Target: the transcriptional regulator MraZ from Alphaproteobacteria.

Target sequence: MFLSTTINGVDAKGRVSVPAGFRAVVKNDPEEKIYVWPSFEGGYLEGGGQALLDRYLALLEEMDPYDDARAAFEQTIFGDTRGLAFDGTGRVTLPKDLIELAGLDGKAAFVGLGSRFEIWNPERLAERKANARSFARDNKKSLKLPPRPGGGA

Starting minibinder: MSEEQRKLAEEAIEALENKDYKKAKKIADEFKEALQKPNIQMYEASDGGFPDELWWQLQMVIDDIFEAKEKEKPKLIKKAKELLEQL

In silico complex, binder last:
């Protein structure tokens, strides 16, 4: 599973070390790559291994083949995905357009989310987590069932 | 702490100088892990004090040494030592 949050530097060529635990998840995949695409919400990247893509394909196959939502997911997830191979030291090169879309400025946070991960500007991630904690705190009394741990992460 | 990180970087560079790449790789991996601890702690403290960029530059130069042709390694080793002196 993709676990934990790791912050690494991104050099001028777009190279970044991928956490060893993330590399281990994909080590036995046919191509030993991570796959990364722009988030629908903008401002960060989503990613995973072959198993994630296979799961998404299976989920989409359960949708009506003419559903506009299915077509949108196919275009954005599969059409925009970049497969990134590791160098001998465990780095990948992030394409410049993905760096710009995610607003990465010399550093990247890899956020493990179980079957998938996200790549964030660390300062934006800190803001998101602060906002999520504030929202959960403000809505604590409206919860009738035991709350799940705060969204994401 | 920075003392542990410094010791690991010094040992990785020494092993690279001696062309003991298996030992160097093991130590370089430990160095990468040591850098993660400060990053995680600062992030979880909610204030964005990130590690000095020179530590990440040093880690990247050490990785470059492993990927470089043998004739290019002495120059990169020198660069790694110069970065370490600034830390």
């Amino acid at each position: 599973m993709f676990l934990s949050t790791t912050i690494n530097g991104v050099d001028a060529k777009g190279r970044v070390s991928v956490p060893a635990g993330f590399r281990a998840v994909v080590k036995n995949d046919p191509e030993e790559k991570i796959y990364v695409w722009p988030s629908f919400e903008g401002g960060y990247l989503e990613g995973g291994g072959q198993a994630l893509l296979d799961r998404y394909l299976a989920l989409l196959e359960e949708m009506d083949p003419y559903d506009d939502a299915r077509a949108a997911f196919e275009q954005t997830i599969f059409g925009d995905t970049r497969g990134l191979a590791f160098d001998g030291t465990g780095r990948v090169t992030l394409p410049k357009d993905l760096i710009e879309l995610a607003g990465l400025d010399g550093k990247a946070a890899f956020v493990g989310l179980g079957s998938r991960f996200e790549i964030w500007n660390p300062e934006r991630l800190a803001e998101r987590k602060a906002n999520a904690r504030s929202f959960a705190r403000d809505n604590k009394k409206s919860l009738k069932l035991p709350p799940r741990p705060g969204g994401g992460a | 702490m920075s003392e542990e990180q410094r010791k690991l970087a010094e040992e990785a560079i020494e092993a690279l100088e001696n062309k003991d790449y298996k030992k160097a790789k093991k130590i370089a991996d430990e160095f990468k892990e040591a850098l993660q601890k400060p990053n995680i702690q600062m992030y979880e403290a909610s204030d964005g004090g990130f590690p000095d960029e020179l530590w990440w530059q040093l880690q990247m130069v050490i990785d470059d040494i492993f990927e470089a042709k043998e004739k290019e390694k002495p120059k990169l080793i020198k660069k790694a030592k110069e970065l370490l002196e600034q830390l």

All structures and binding effects here are predicted by computation, not measured in a laboratory.

## Design 1: K32L/I40V/D63N/E67P

In the starting binder, Lys32 (helix 2) hydrogen-bonds to the backbone of target Thr89, and Ile40 (helix 3) grazes Thr5. On helix 4, Asp63 lies against target Thr89 and Arg91, while Glu67 touches Asp87 and Thr89 and hydrogen-bonds to the Gly88 backbone.

K32L/I40V/D63N/E67P is predicted to impair binding severely. No reliable complex emerges, so the starting design remains the running best. Proline may disrupt helix 4, but the effects of the swaps cannot be separated.

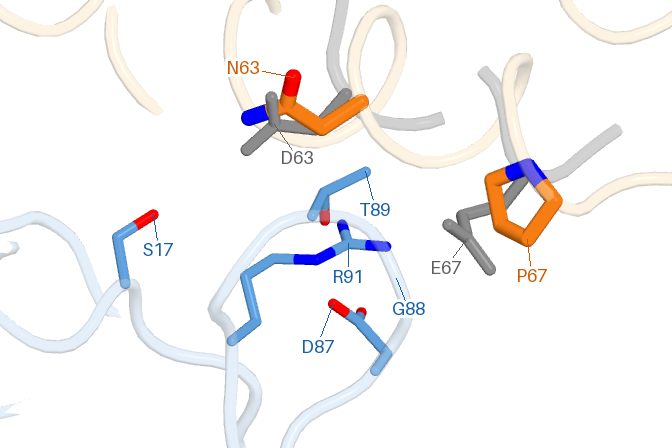
E67P and D63N near target Asp87, Gly88, Thr89 and Arg91, with old side chains gray, new ones orange and target residues blue. Dashes in these pictures mark polar contacts in a single prediction; the description keeps to bonds found in a majority of the models.

## Design 2: M60H

Binder Met60, on helix 4, rests against target Asp11, Arg15 and Arg91.

M60H is annotated as strongly affinity-enhancing in the prediction and becomes the running best. His60 still touches Asp11 and Arg15, and adds hydrogen bonds to the Gly9 backbone and to Arg91, which its own backbone also bonds to. Elsewhere, binder Lys37 gains contact with target Ile7, and Ile40 with Leu125 and Lys129, while Asn39 loses its bond to the Ile7 backbone. Histidine can both donate and accept hydrogen bonds, which probably suits this charged patch better than a nonpolar methionine.

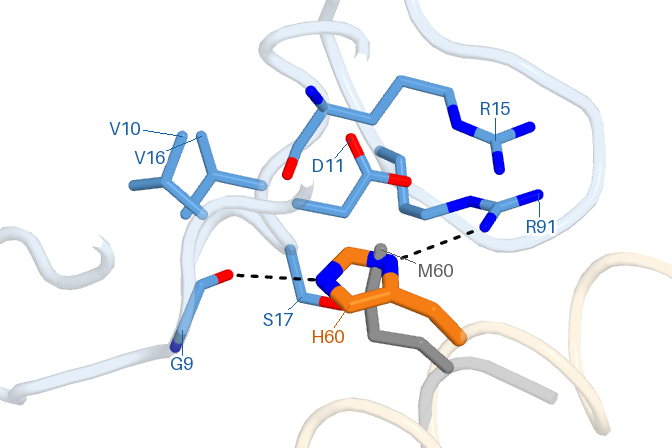
M60H among target Gly9, Asp11, Arg15 and Arg91.

## Design 3: K32L/Q36E/N39E/I40L

Binder Lys32 bonds to the backbone of target Thr89. In the following loop, Gln36 touches target Thr6 and Asn8, and Asn39 has no lasting contact. Ile40 sits against target Ile7, Pro122, Leu125, Ala126 and Lys129.

This variant should bind more tightly than the running best, according to the model, and all its swaps are carried forward. Leu32 now meets target Ser17, and Glu36 hydrogen-bonds to Asn8 while keeping the old contacts. Neither Glu39 nor Leu40 engages the target consistently. The new contacts may outweigh those lost, though no swap can be credited individually.

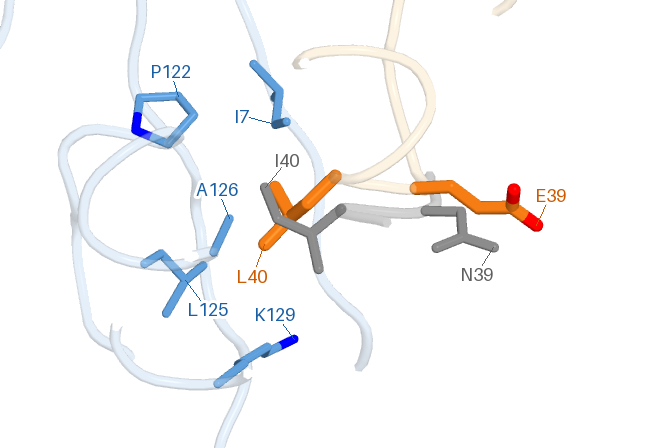
I40L and N39E, with target Ile7, Pro122, Leu125, Ala126 and Lys129.

## Design 4: E44F

Binder Glu44, on helix 3, only brushes target Ala126.

Given E44F, the model expects diminished binding, and design 3 stays the running best. Phe44 reaches target Ile7 and the binder shifts. Binder Glu36 leaves Asn8 for Pro19 and the Ala20 backbone, and His60 loses a hydrogen bond it had to the Arg15 backbone. The new hydrophobic contact seems not to repay these losses.

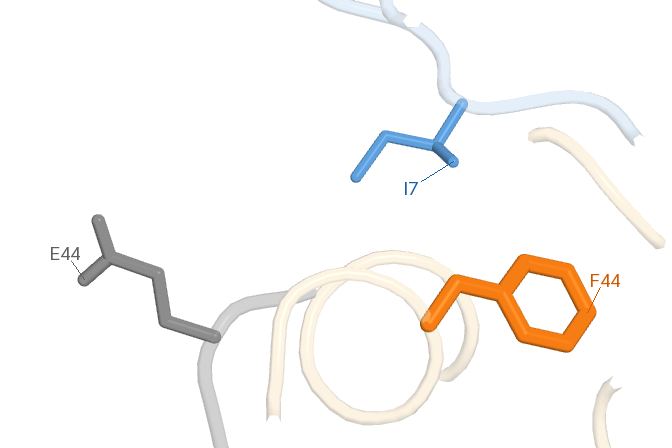
E44F beside target Ile7, with the old binder laid onto the new pose.

## Design 5: L40K/Q59I/H60R/D64S

Binder Leu40 has no lasting contact. On helix 4, Gln59 hydrogen-bonds to target Ser17, His60 bonds to Gly9, Arg15 and Arg91, and Asp64 forms salt bridges with both arginines.

L40K/Q59I/H60R/D64S is predicted to impair binding greatly and is dropped. The model cannot place the binder with confidence. Removing an acid and adding an arginine beside the target's arginines plausibly causes repulsion, and isoleucine cannot make the side-chain bond to Ser17.

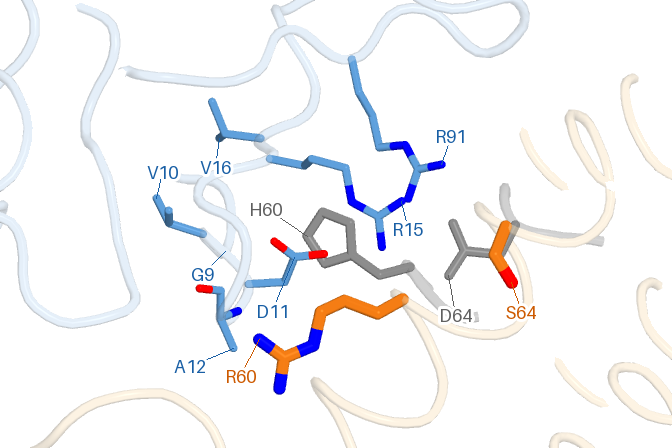
H60R and D64S near target Asp11, Arg15 and Arg91, with the variant laid onto the earlier pose.

## Design 6: L32Y

Binder Leu32, on helix 2, leans on target Ser17.

The predicted annotation for L32Y is strongly affinity-reducing, so Leu32 stays. Tyr32 finds no stable partner, binder Glu36 loses target Asn8, and Gln59 loses its bond to Ser17. The bulky ring may fit poorly here and unsettle the neighboring contacts.

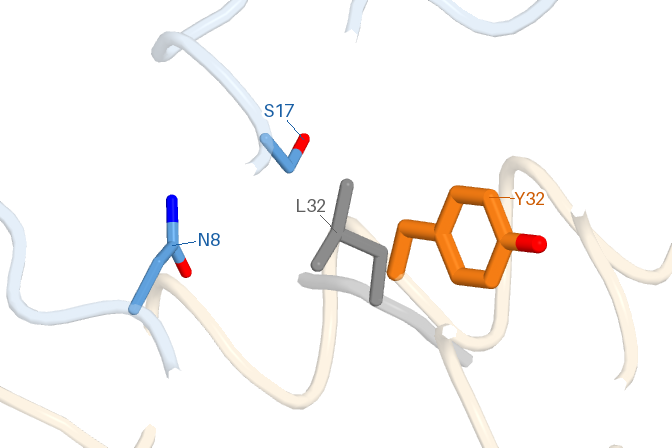
L32Y with target Asn8 and Ser17.

## Design 7: F50G

Binder Phe50, in the loop before helix 4, touched the target in the starting design but has no persistent contact in the running best.

The F50G variant is expected to bind far less tightly than the running best and is set aside. Gly50 makes no lasting contact either, but the binder moves and its Glu67 no longer packs against target Gly88. The ring may support the binder's own fold, which a flexible glycine would loosen.

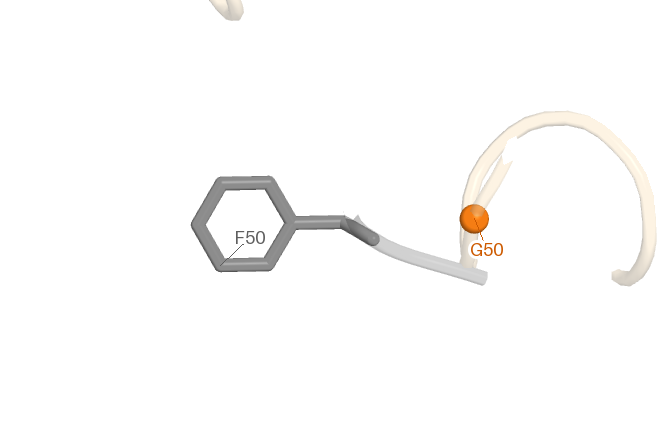
F50G with the old binder laid onto the new pose and no target residue close enough to draw.

## Design 8: E36H

Binder Glu36, in the loop after helix 2, touches target Thr6 and hydrogen-bonds to Asn8.

Given E36H, the model expects sharply diminished binding, so Glu36 is kept. No dependable binding mode is found. Glutamine and glutamate have both bonded to Asn8 from here, and a shorter, stiffer histidine may be unable to match their geometry.

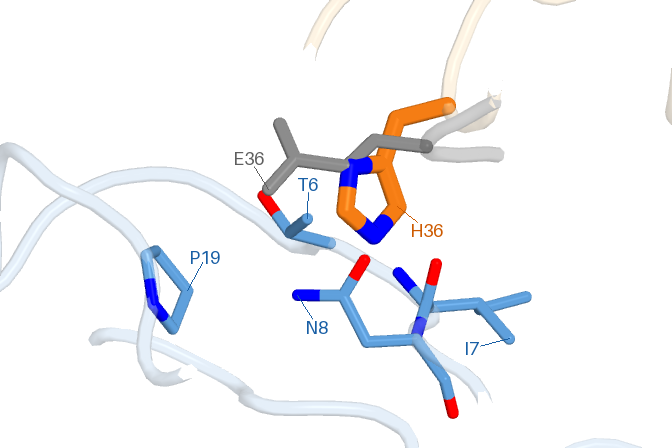
E36H near target Thr6, Ile7, Asn8 and Pro19, with the variant laid onto the earlier pose.

## Design 9: L40F/Y43F/H60M/D64N

Binder Leu40 and Tyr43, on helix 3, have no regular target partners. His60 and Asp64 both engage target Arg15 and Arg91.

L40F/Y43F/H60M/D64N is predicted to weaken binding drastically and is not kept. The binder's placement becomes uncertain. Losing the histidine, which helped in design 2, together with the charge of Asp64 is a likely cause, though the helix 3 swaps may contribute.

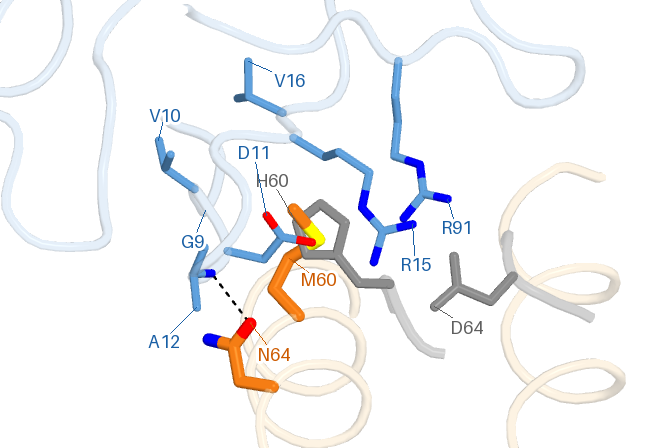
H60M and D64N near target Gly9, Asp11, Arg15 and Arg91.

## Design 10: N18S/L32Q/Y43F/H60M

Binder Asn18 (helix 1) and Tyr43 make no sustained contact. Leu32 touches target Ser17, and His60 bonds to Gly9, Arg15 and Arg91.

This set is annotated as strongly affinity-reducing in the prediction, leaving the running best unchanged. Ser18 and Phe43 remain out of steady contact. Gln32 hydrogen-bonds to target Arg23 and the Val18 backbone, while Met60 touches Asp11, Arg15 and Arg91 but keeps only its own backbone's bond to Arg91. The binder shifts, its Glu36 trading Asn8 for Pro19 and Ala20 and its Glu67 losing packing with Gly88. The new bonds apparently cannot replace the old arrangement.

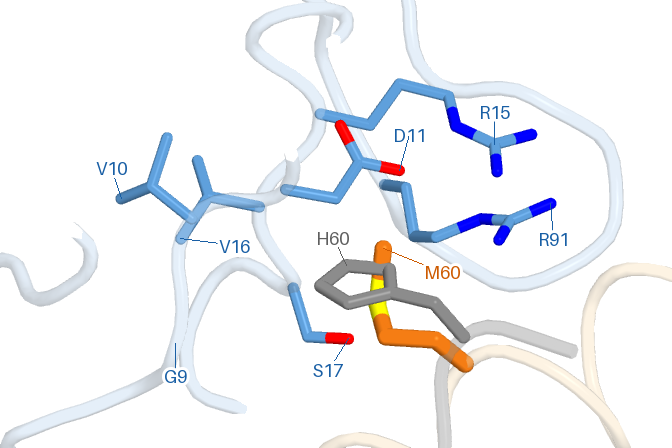
H60M among target Gly9, Asp11, Arg15 and Arg91.

## Design 11: P38A/H60F/D63N/E67M

Binder Pro38, in a loop, skims target Thr5, and His60 bonds to Gly9, Arg15 and Arg91. Asp63 now hydrogen-bonds to target Thr89 and forms a salt bridge with Arg91. Glu67 lies along Asp87, Gly88 and Thr89, bonding to the Gly88 backbone.

The model suggests this variant should bind less tightly than the running best, and it is dropped. Ala38 has no lasting contact. Phe60 meets target Gly9, Val10 and Asp11, and Asn63 and Met67 keep the old packing, but the polar bonds at these positions disappear. In the shifted complex, binder Glu39 gains target Ile7 and a salt bridge to Lys107, while Leu32 and Gln59 lose Ser17. Packing alone seems a poor substitute for those bonds.

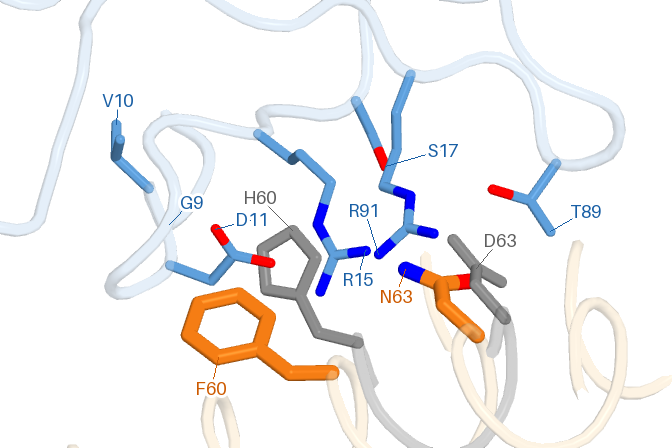
H60F and D63N with target Gly9, Val10, Asp11, Thr89 and Arg91.

## Design 12: E67Q

Binder Glu67, on helix 4, bonds to the backbone of target Gly88 and sits close to the like-charged Asp87.

Given E67Q, the model expects greatly diminished binding, so Glu67 stays. No trustworthy complex is predicted, although glutamine should relieve the repulsion. The carboxylate may be a better acceptor for the Gly88 backbone, but design 11 still docked with methionine here, so the contacts do not fully explain the result.

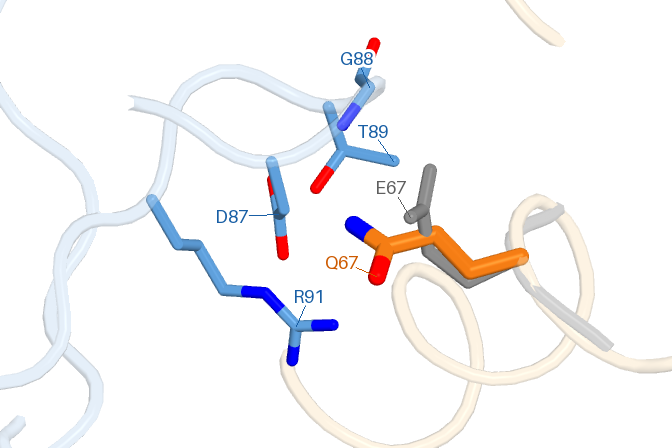
E67Q near target Asp87, Gly88, Thr89 and Arg91, with the variant laid onto the earlier pose.

## Design 13: K37A/W56L/H60E/E67S

Binder Lys37, in a loop, touches target Ile7 and pairs with it backbone to backbone. On helix 4, Trp56 covers target Asn8, Gly9 and Lys107, His60 bonds to Gly9, Arg15 and Arg91, and Glu67 bonds to Gly88.

K37A/W56L/H60E/E67S is predicted to impair binding heavily and is discarded. The model settles on no clear placement. Smaller side chains probably give up packing, and Glu60 would put an acid beside target Asp11, but no single cause can be picked out.

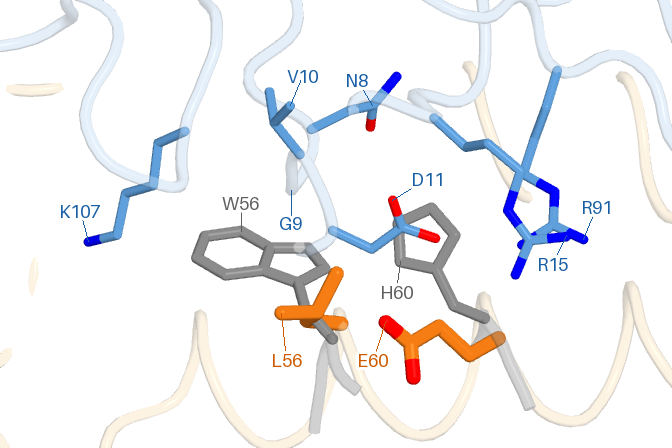
H60E and W56L with target Asn8, Gly9, Asp11, Arg15, Arg91 and Lys107.

## Design 14: F66Y

Binder Phe66, on helix 4, rests on target Thr89.

The computed annotation for F66Y is strongly affinity-reducing, and Phe66 is retained. The complex can no longer be modelled reliably. Tyrosine adds only a hydroxyl, which may lack room or a hydrogen-bond partner here.

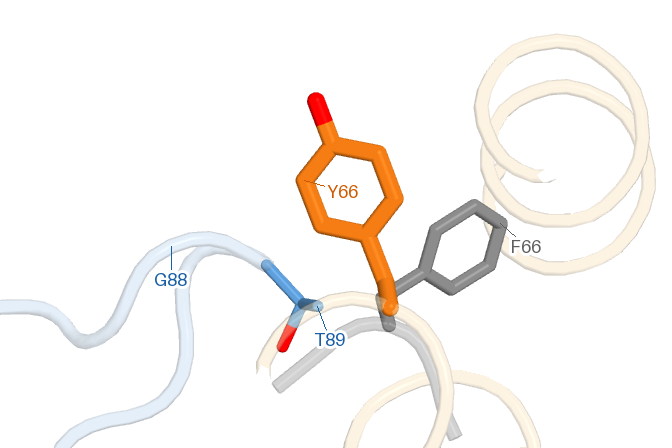
F66Y beside target Gly88 and Thr89, with the variant laid onto the earlier pose.

## Design 15: Q5M/P38A/S46M/E67M

Binder Gln5 (helix 1) and Ser46 (helix 3) have no consistent target contact. Pro38 grazes target Thr5, and Glu67 holds the loop from Asp87 to Thr89.

This variant is predicted to bind far less tightly than the running best and is not adopted. No convincing complex forms in the model. Losing Glu67 may matter, as in design 12, but design 11 docked with both P38A and E67M, so the other swaps may share the cost.

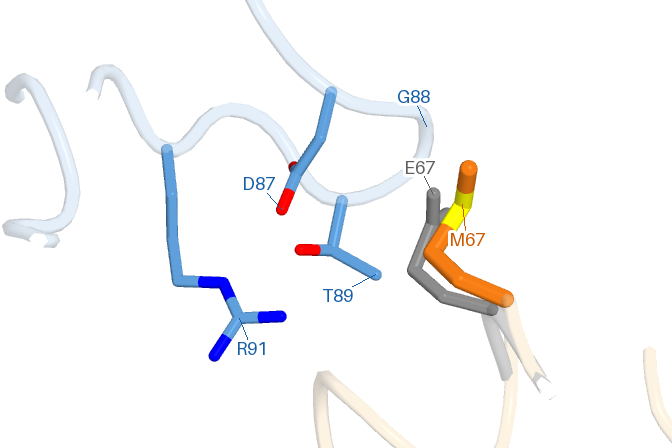
E67M near target Asp87, Gly88, Thr89 and Arg91, with the variant laid onto the earlier pose.

## Design 16: E53M

Binder Glu53, on helix 4, makes no lasting contact with the target.

Given E53M, the model expects much weaker binding, so Glu53 stays. The binder's position becomes uncertain, which the contacts do not explain. A longer-range attraction to target Lys107 is one possibility.

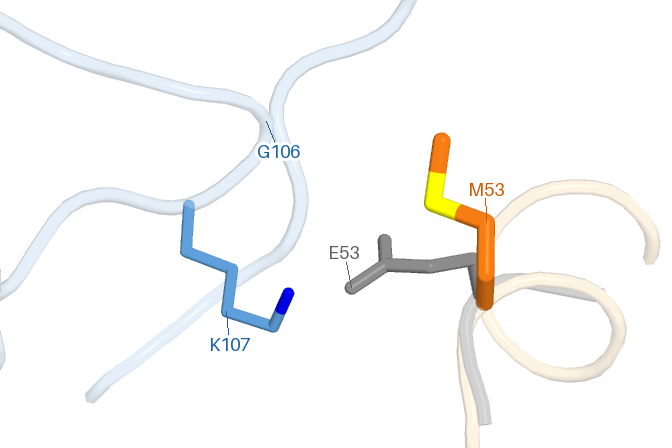
E53M near target Gly106 and Lys107, with the variant laid onto the earlier pose.

## Overall best

Design 3, carrying K32L/Q36E/N39E/I40L/M60H, is the best overall. It is predicted to bind far better than the starting design, through a confidently modelled interface.

Final sequence: MSEEQRKLAEEAIEALENKDYKKAKKIADEFLEALEKPELQMYEASDGGFPDELWWQLQHVIDDIFEAKEKEKPKLIKKAKELLEQL

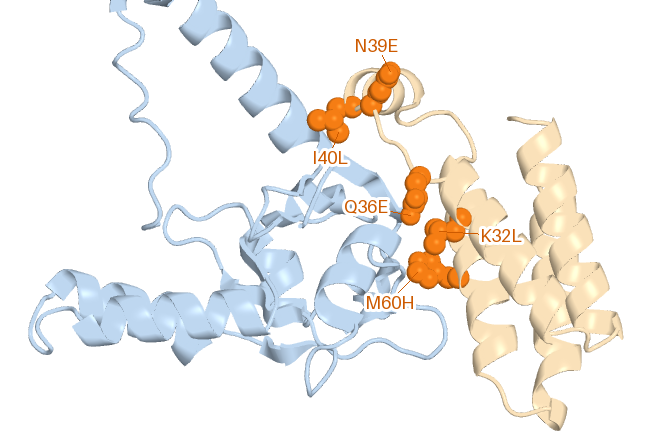
The final complex, with the target pale blue, the binder pale orange and side chains that differ from the start as orange spheres.

## What MraZ wants from a binder

The predictions favor a largely polar helix 4 facing target Arg15 and Arg91. Histidine at binder position 60 has the clearest support, bonding to Arg91 and the Gly9 and Arg15 backbones. Acids at 63 and 64 supply salt bridges, and Gln59 bonds to target Ser17, though these were only changed alongside other swaps. Along the target's loop from Asp87 to Thr89, the model prefers phenylalanine at 66 and glutamate at 67, despite the nearby like charge.

On the target strand around Ile7 and Asn8, the favored design places a flexible hydrogen-bonding side chain at 36, the backbone of Lys37 and the broad ring of Trp56. Leucine at 32 adds a compact contact with target Ser17.

The predictions argue against aromatic rings at binder positions 32, 36 and 44, a hydroxyl on the ring at 66, and stripping polar bonds from helix 4. They also favor keeping Phe50 and Glu53, even though neither touches the target steadily.